Researcher: The target is a bacterial DUF3052 domain-containing protein, possibly just one domain of it. Its site is a patch of strands and flanking loops, faced by a two-helix minibinder of 64 residues.

Target sequence: MSDTLRDKLGIKAGMRLYWHDMPAAIKAELEDVDEVTTIVHDPELANFFHYFVTTKHQVQLLAEKFQHLKGPHQILWVSWPHNTAKIHSDITEQDLRDALLPIGLVDTKSCSISDTYSGLKFIWRKGV

Starting binder: QQEEEEEEEFSLEADLAYNRKYTLAFLKDAIDDMEANAAGKGEEYREYLEEYKKWYEELKAALQ

Folding the sequences together gives this model.
């Protein structure tokens, strides 16, 4: 709570940000990032990614797509509903690791994104 | 033609130096995050963390 969501996520000036299914409330909390970053709508142009997922199937699709987006210095945040959220979801934190570590990612940070969503940060292991 | 090659090489050196500084900053943030996240992680995680630390130190030494 002492840090802004922008600071929690590690958003830095000059990054190219790609949002996937980001809830409007989260976007509102990040509305000032446009001043120092670029929001892109093509994931091939991004070096910072934030995906919101609610099902294991969506996690698998993310893994299949993201392995083809490898590049240097990329950050991937994946968010899913808290256990207590009123959003139907079949995902656990371990489900994210089970899908994403095999493609070459490592999780580096876990935190609450909002009252509704948890987040897990990934980067590529050395040797991309 | 020769002058263009020298300018290209100079520009490449400047690009590499910038990329190295940017990579150092990226690695420091990643290492700090991973160290804070290390409780309860297994040996594979510590191996990845040590790989990043080694990369950071090698790159830092190359910039001195």
């Amino acid at each position: 709570m002492s840090d802004t969501l922008r600071d929690k996520l590690g958003i830095k000036a000059g990054m190219r940000l790609y949002w996937h299914d980001m809830p409007a409330a989260i976007k509102a909390e990040l509305e000032d990032v446009d001043e120092v970053t670029t929001i892109v709508h093509d994931p091939e142009l991004a070096n910072f990614f934030h995906y919101f997922v609610t099902t294991k199937h969506q996690v698998q699709l993310l893994a299949e797509k993201f392995q083809h987006l490898k590049g240097p210095h990329q950050i991937l945040w994946v968010s899913w509903p808290h256990n207590t959220a009123k959003i139907h979801s079949d995902i656990t934190e371990q489900d994210l690791r089970d899908a994403l570590l095999p493609i070459g990612l490592v999780d580096t940070k876990s935190c609450s994104i909002s009252d509704t969503y948890s987040g897990l940060k990934f980067i590529w292991r050395k040797g991309v | 033609q020769q002058e263009e090659e020298e300018e290209e090489e100079f520009s490449l050196e400047a690009d590499l130096a910038y990329n190295r500084k940017y990579t150092l900053a990226f690695l420091k943030d990643a290492i700090d995050d991973m160290e804070a996240n290390a409780a309860g992680k297994g040996e594979e995680y510590r191996e990845y963390l040590e790989e990043y630390k080694k990369w950071y130190e090698e790159l830092k030494a190359a910039l001195q």

Modeller: Every structure and every effect on binding discussed here is a computed prediction, not a measurement. Substitutions are always in the binder, and each mutant is compared with the parent, the best design so far.

Researcher: Take methionine 34 to leucine, asparagine 37 to leucine and tryptophan 55 to phenylalanine. Met34 and Asn37, on the first helix, lie against target Thr108; Trp55, on the second, meets target Lys126.

Modeller: Computed binding goes down, and no reliable pose emerges. Branched leucines may fit poorly around Thr108, though the substitutions cannot be separated.

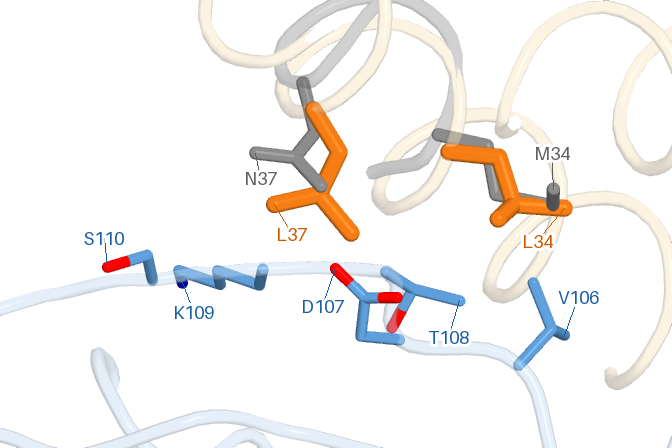
Leu34 and Leu37 overlaid on the parent's pose near target Thr108, with old side chains gray, new ones orange and target residues blue. Throughout, dashed lines are the polar contacts of just the one model drawn; a bond that most other predictions lack is treated as absent in the text.

Researcher: What about alanine 17 to leucine, lysine 41 to arginine and tyrosine 48 to aspartate? Ala17 has no steady partner, Lys41 in the loop pairs with target Asp107, and Tyr48 touches target Val106 and hydrogen-bonds to Arg125.

Modeller: This mutant is predicted to bind more tightly and becomes the parent. Asp48 gives up Val106 but forms a salt bridge with Arg125, a plausible source of the gain. Arg41 keeps the Asp107 pairing, still near the target's like-charged Arg97, and Leu17 finds no partner.

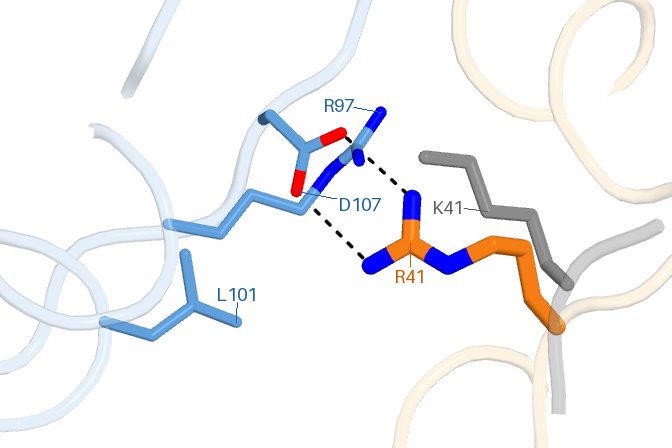
Lysine 41 to arginine, with target Arg97 and Asp107.

Researcher: Consider aspartate 29 to tryptophan, glutamate 44 to aspartate, aspartate 48 to tyrosine and tryptophan 55 to arginine. Asp29 pairs with target Lys12, both Glu44 and Asp48 with Arg125, and Trp55 rests on Lys126.

Modeller: The predicted effect is strongly negative, with no dependable placement. Removing two acids and adding an arginine probably suits this basic surface badly.

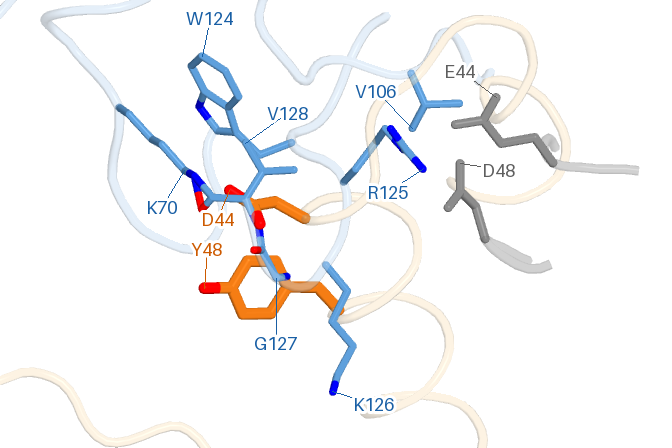
Tyr48 and Asp44 overlaid on the parent's pose near target Arg125.

Researcher: And methionine 34 to lysine with tyrosine 52 to phenylalanine? Met34 touches target Thr108, while Tyr52 contacts Ile123 and hydrogen-bonds to the Trp124 backbone.

Modeller: Computed binding falls sharply and the pose is uncertain. Phenylalanine lacks the hydroxyl for that bond, and lysine brings charge to a packing position; either could be responsible.

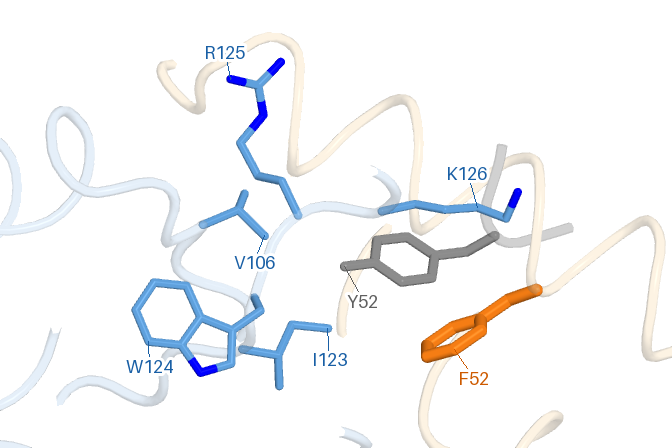
Phe52 overlaid on the parent's pose near target Ile123 and Trp124.

Researcher: Suppose we change leucine 12 to tyrosine, aspartate 15 to serine, tyrosine 18 to glycine and glutamate 47 to alanine. None holds a steady target contact.

Modeller: These are expected to enhance affinity, and all are carried forward. Tyr12 lies against target Arg16, Leu45 and Asn47, with a backbone-to-backbone hydrogen bond to Gly14. Ser15 hydrogen-bonds to His73 and the Pro72 backbone, Gly18 grazes His73, and Ala47 stays free. Binder Phe10 also reaches target Lys12. The extended first-helix interface may outweigh losses elsewhere, including binder Glu44's salt bridge.

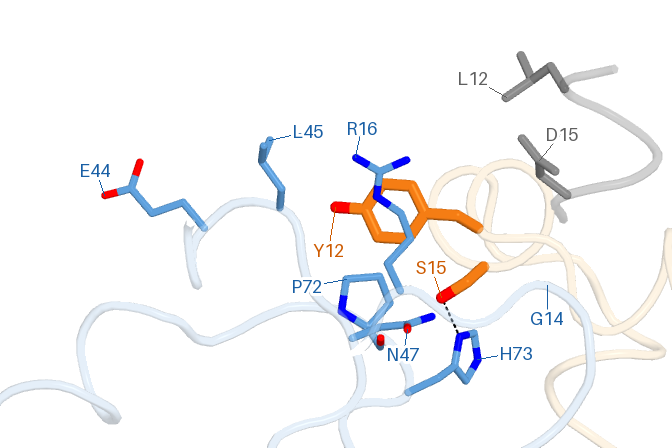
Tyr12 and Ser15 near target Gly14, Arg16, Pro72 and His73, with the earlier binder overlaid on the new pose.

Researcher: How about phenylalanine 10 to asparagine, tyrosine 12 to glutamate, phenylalanine 26 to threonine and aspartate 48 to tryptophan? Phe10 and Tyr12 make the contacts just described, Phe26 sits against target His73, Ile75 and Ile123, and Asp48 pairs with Arg125.

Modeller: The mutant is predicted to bind far more weakly, in a shifted pose. Asn10 and Glu12 lose hold, Thr26 hydrogen-bonds to target Gln74, and Trp48 touches Val106 and Arg125 without a salt bridge. Stripping aromatic rings from the first helix likely costs hydrophobic packing.

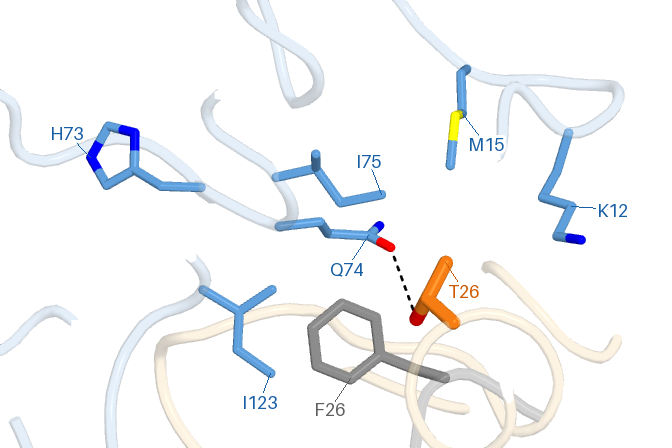
Phenylalanine 26 to threonine, with target His73, Gln74, Ile75 and Ile123.

Researcher: Take serine 15 to threonine, aspartate 33 to tryptophan and arginine 41 to glutamine. Ser15 bonds to target Pro72 and His73; Asp33 touches Thr108 and Lys109 and pairs with Lys121; Arg41 pairs with Asp107.

Modeller: Together they are predicted to be very harmful, leaving no trustworthy pose. Neither tryptophan nor glutamine can form a salt bridge, which may explain it.

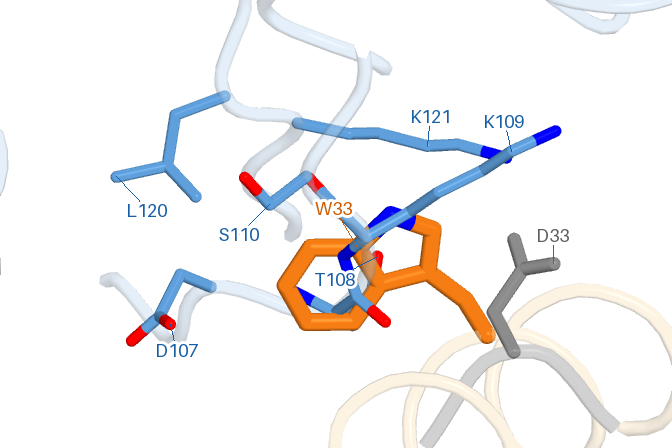
Trp33 overlaid on the parent's pose near target Thr108, Lys109 and Lys121.

Researcher: What of serine 15 to tyrosine and tyrosine 22 to glutamate? Besides Ser15's hydrogen bonds, the parent has Tyr22 bonding to target Asn47 and leaning on His73.

Modeller: Computed binding drops steeply. Tyr15 rests on Pro72 and His73 without hydrogen bonds, Glu22 only brushes His73, and binder Tyr12 loses target Gly14 and Arg16. A bulky ring at 15 may displace this end of the helix, while glutamate offers little packing.

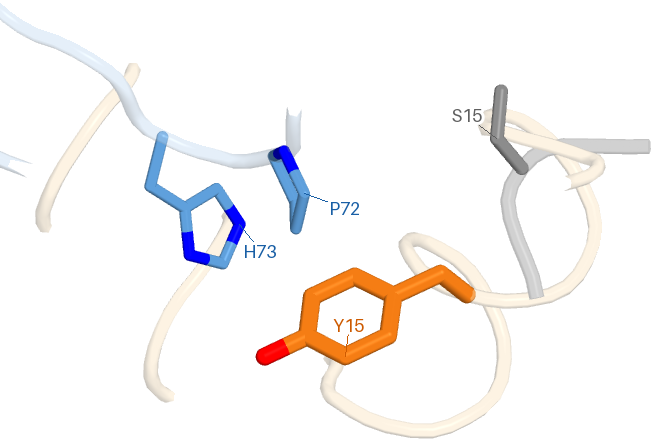
Serine 15 to tyrosine near target Pro72 and His73, with the earlier binder overlaid on the new pose.

Researcher: Consider aspartate 33 to lysine, arginine 41 to methionine and tyrosine 45 to arginine. Their present partners on the target include Lys121, Asp107 and Val106, respectively.

Modeller: This is expected to reduce affinity greatly, and no pose is convincing. Lys33 would face like charges, Met41 cannot pair with an acid, and Arg45 would put charge against a hydrophobic valine.

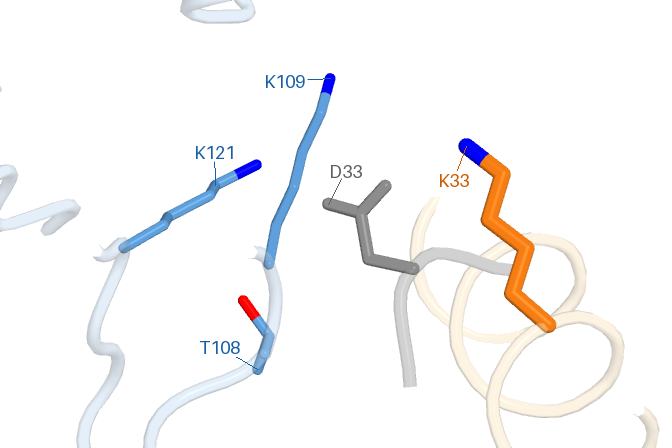
Lys33 overlaid on the parent's pose near target Lys109 and Lys121.

Researcher: And glutamate 7 to arginine, tyrosine 12 to arginine and phenylalanine 26 to leucine? Glu7 is free, Tyr12 lies by target Gly14 and Arg16, and Phe26 covers His73, Ile75 and Ile123.

Modeller: The predicted effect is negative. The binder shifts, neither arginine finds a steady partner, and Leu26 touches target Lys12 and His73 but neither isoleucine. Leucine may be too small to span that patch.

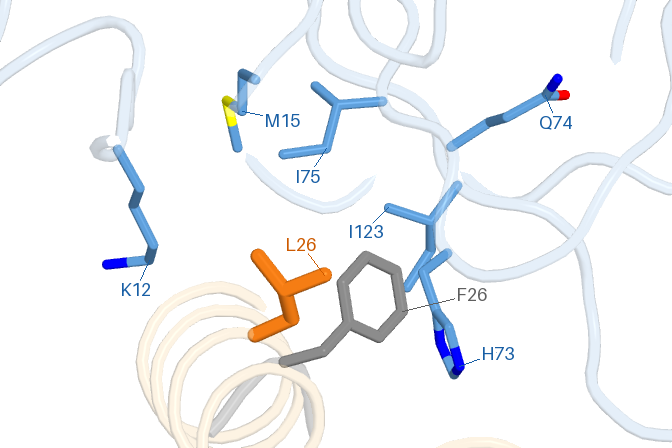
Phenylalanine 26 to leucine, with target Lys12, His73, Ile75 and Ile123.

Researcher: Suppose we change phenylalanine 10 to methionine, leucine 16 to isoleucine, arginine 41 to alanine and tyrosine 52 to glutamate. On the target, Phe10 touches Lys12, Leu16 grazes Pro72, Arg41 pairs with Asp107, and Tyr52 meets Val106, Ile123 and the Trp124 backbone.

Modeller: Computed binding goes far down, without a settled pose. Losing both the loop's salt bridge and Tyr52's ring is a likely cause.

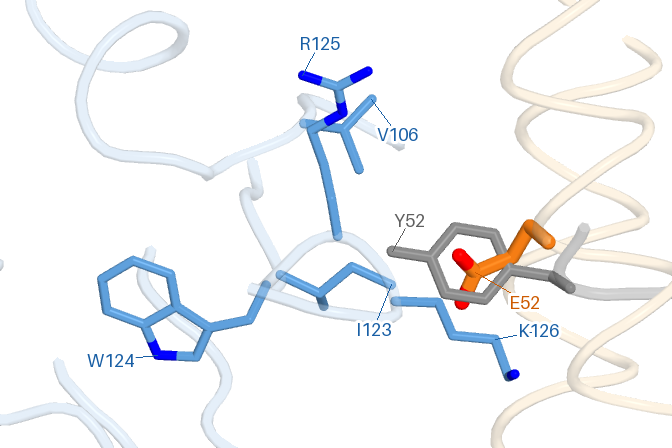
Glu52 overlaid on the parent's pose near target Val106, Ile123 and Trp124.

Researcher: What about serine 11 to valine, arginine 46 to glutamine and glutamate 51 to methionine? Ser11 skims target Gly14, Arg46 has no steady partner, and Glu51 skims Lys126.

Modeller: The mutant is predicted to bind much more weakly. Met51 settles against Lys126, Val11 and Gln46 hold nothing steadily, and the pose moves, with binder Phe10 and Tyr12 losing contacts. The substituted residues' own contacts hardly explain so large a drop.

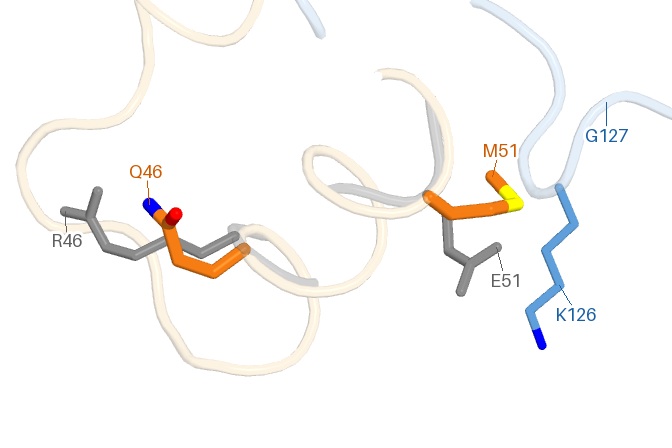
Glutamate 51 to methionine and arginine 46 to glutamine, with target Lys126 and Gly127.

Researcher: Take serine 15 to threonine, aspartate 29 to glycine and glutamate 51 to methionine. Ser15 bonds to target Pro72 and His73, Asp29 pairs with Lys12, and Glu51 lies at the edge of Lys126.

Modeller: These are predicted to be severely harmful, and the binder has no reliable placement. Glycine removes a salt bridge and may loosen the helix, though the other substitutions could contribute.

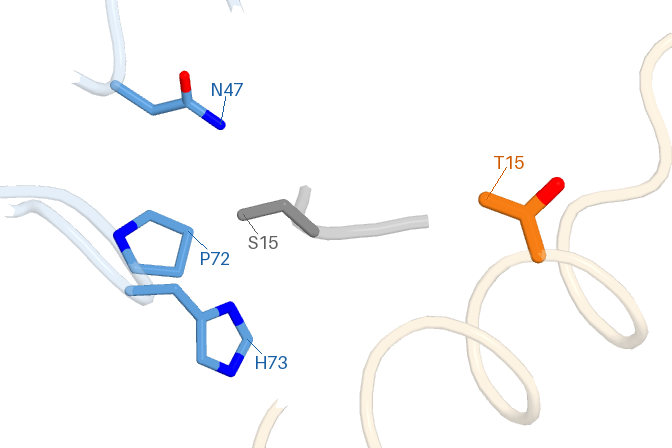
Thr15 overlaid on the parent's pose near target Pro72 and His73.

Researcher: How about tyrosine 22 to leucine and tryptophan 55 to alanine? Tyr22 contacts target Asn47 and His73, and Trp55 rests on Lys126.

Modeller: Computed binding goes up, making this the new parent. Leu22 nestles against target Lys12 and Met15, while Ala55 scarcely reaches Lys126. The pose shifts: binder Thr23 regains packing on His73, Arg41 bonds to the Asp107 backbone, and Glu44 meets Arg125, although Phe10 and Tyr12 lose contacts. Smaller side chains may let the helices seat better, but neither substitution earns the credit alone.

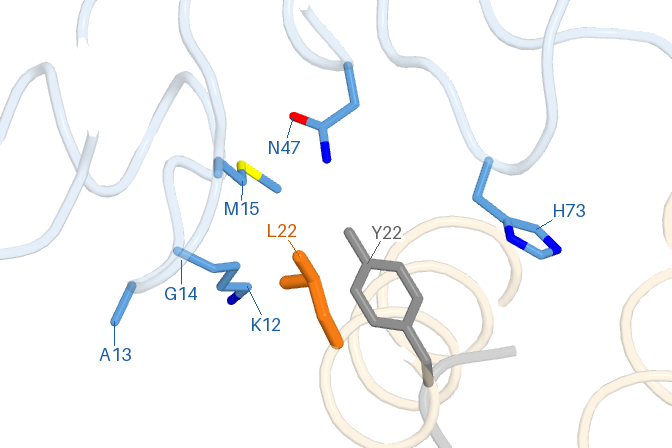
Tyrosine 22 to leucine, with target Lys12, Met15, Asn47 and His73.

Researcher: Consider leucine 22 to phenylalanine, threonine 23 to serine, aspartate 33 to methionine and asparagine 37 to phenylalanine. Their target partners include Met15, His73, Lys121 and Thr108, in that order.

Modeller: The predicted effect is heavily negative, with the pose left in doubt. Met33 cannot form the salt bridge, and two added rings may crowd the first helix's binding face.

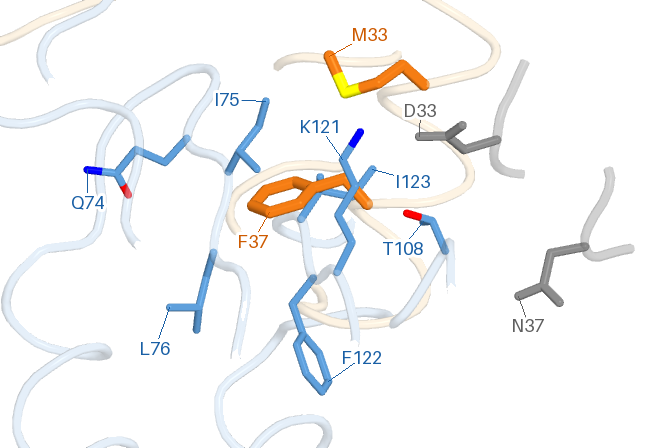
Met33 and Phe37 overlaid on the parent's pose near target Thr108 and Lys121.

Researcher: And aspartate 29 to glutamate with aspartate 48 to glycine? They pair with target Lys12 and Arg125, respectively.

Modeller: This is expected to reduce affinity. The longer Glu29 reaches both Lys12 and Lys121, but Gly48 merely grazes Lys126, and binder Leu22 loses its packing. The extra salt bridge apparently cannot offset those losses.

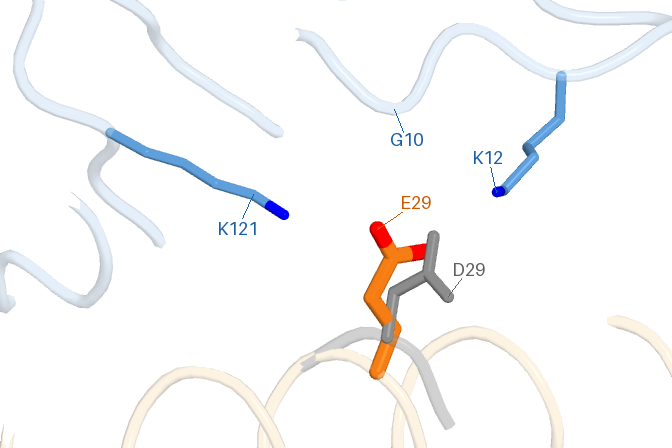
Aspartate 29 to glutamate, with target Lys12 and Lys121.

Researcher: What of alanine 30 to leucine, methionine 34 to alanine, aspartate 48 to serine and tyrosine 52 to lysine? On the target, Ala30 brushes Ile123, Met34 touches Thr108, Asp48 pairs with Arg125, and Tyr52 meets Ile123, Lys126 and the Trp124 backbone.

Modeller: Computed binding plunges, and no credible pose remains. Losing an acid and adding a lysine beside Arg125 and Lys126 probably hurts, as may the altered packing.

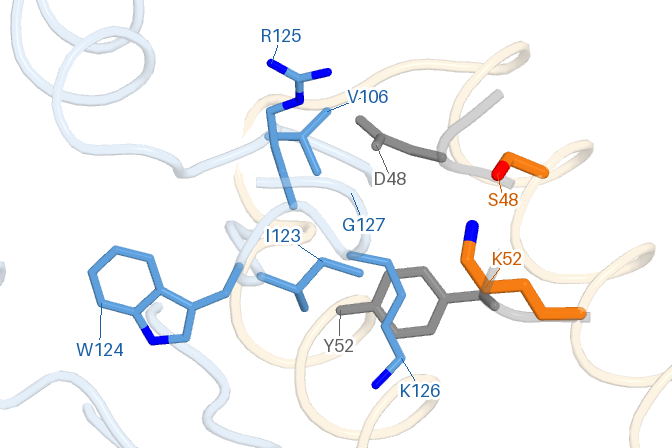
Ser48 and Lys52 overlaid on the parent's pose near target Ile123, Arg125 and Lys126.

Researcher: Suppose we change threonine 23 to isoleucine, glutamate 51 to methionine and alanine 55 to methionine. Thr23 hydrogen-bonds to target His73, Glu51 now lies against Lys126, and Ala55 grazes it.

Modeller: The mutant is predicted to bind more weakly. Ile23 keeps the packing but not the hydrogen bond, Met51 loses Lys126, and Met55 reaches target Val128. That added hydrophobic contact seems not to repay the polar losses.

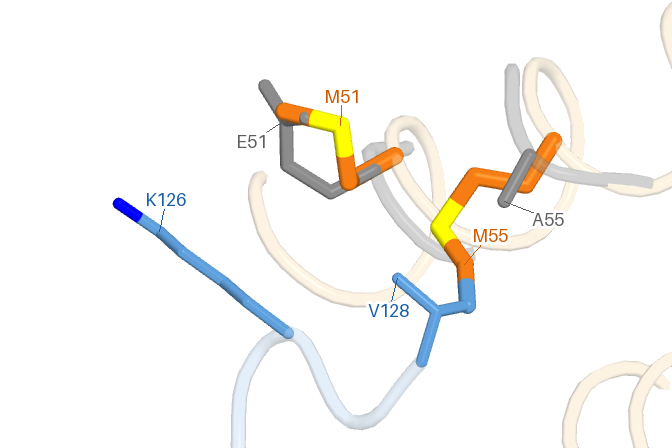
Methionines at 51 and 55, with target Lys126 and Val128.

Researcher: Take aspartate 32 to alanine and glutamate 51 to methionine. Asp32 has no steady partner, and Glu51 touches target Lys126.

Modeller: These are predicted to be very harmful. Ala32 stays free and Met51 still touches Lys126, so the contacts do not explain it. Removing two negative charges may weaken attraction to the basic site.

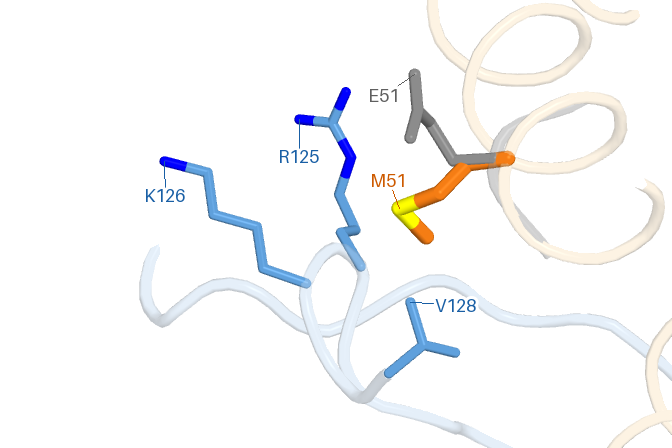
Glutamate 51 to methionine, with target Arg125 and Lys126.

Researcher: Which design is best overall?

Modeller: The parent that acquires Leu22 and Ala55, which also carries Tyr12, Ser15, Leu17, Gly18, Arg41, Ala47 and Asp48. It is predicted to bind far more tightly than the starting binder, with a confidently modelled interface.

Final binder: QQEEEEEEEFSYEASLLGNRKLTLAFLKDAIDDMEANAAGRGEEYRADLEEYKKAYEELKAALQ

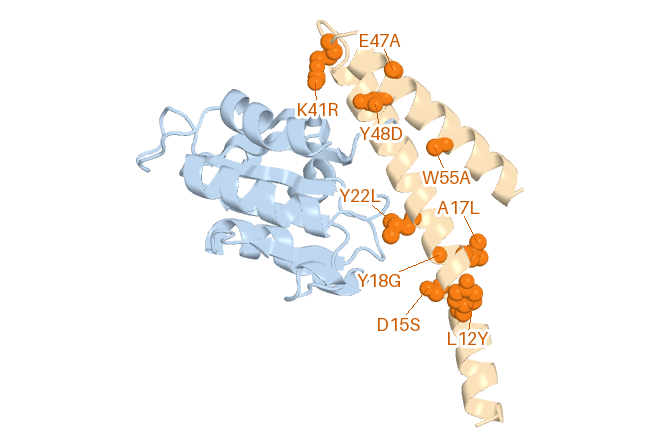
The final complex, with the target pale blue, the binder pale orange and side chains that differ from the start as orange spheres.

Researcher: So what does this target want from a binder?

Modeller: The predictions favor a hydrophobic center bordered by complementary charges, although every mutant combines substitutions, so individual preferences are inferences. In the center, binder Phe26 covers target His73, Ile75 and Ile123, and Tyr52 adds a ring on Ile123 and a hydrogen bond to the Trp124 backbone. Around them, Leu22 supplies compact packing on target Met15, Thr23 a hydroxyl for His73, Met34 and Asn37 contact with Thr108, and Tyr45 a ring on Val106.

Acids are favored at binder positions 29, 33, 44 and 48, facing target Lys12, Lys121 and Arg125, and at 51 beside Lys126. Arginine at 41 answers target Asp107, and small residues appear to suit 15 and 55. The predictions argue against shrinking Phe26, replacing Tyr52, crowding the first helix with bulky rings, or trading acids for hydrophobic or positive side chains along this basic surface.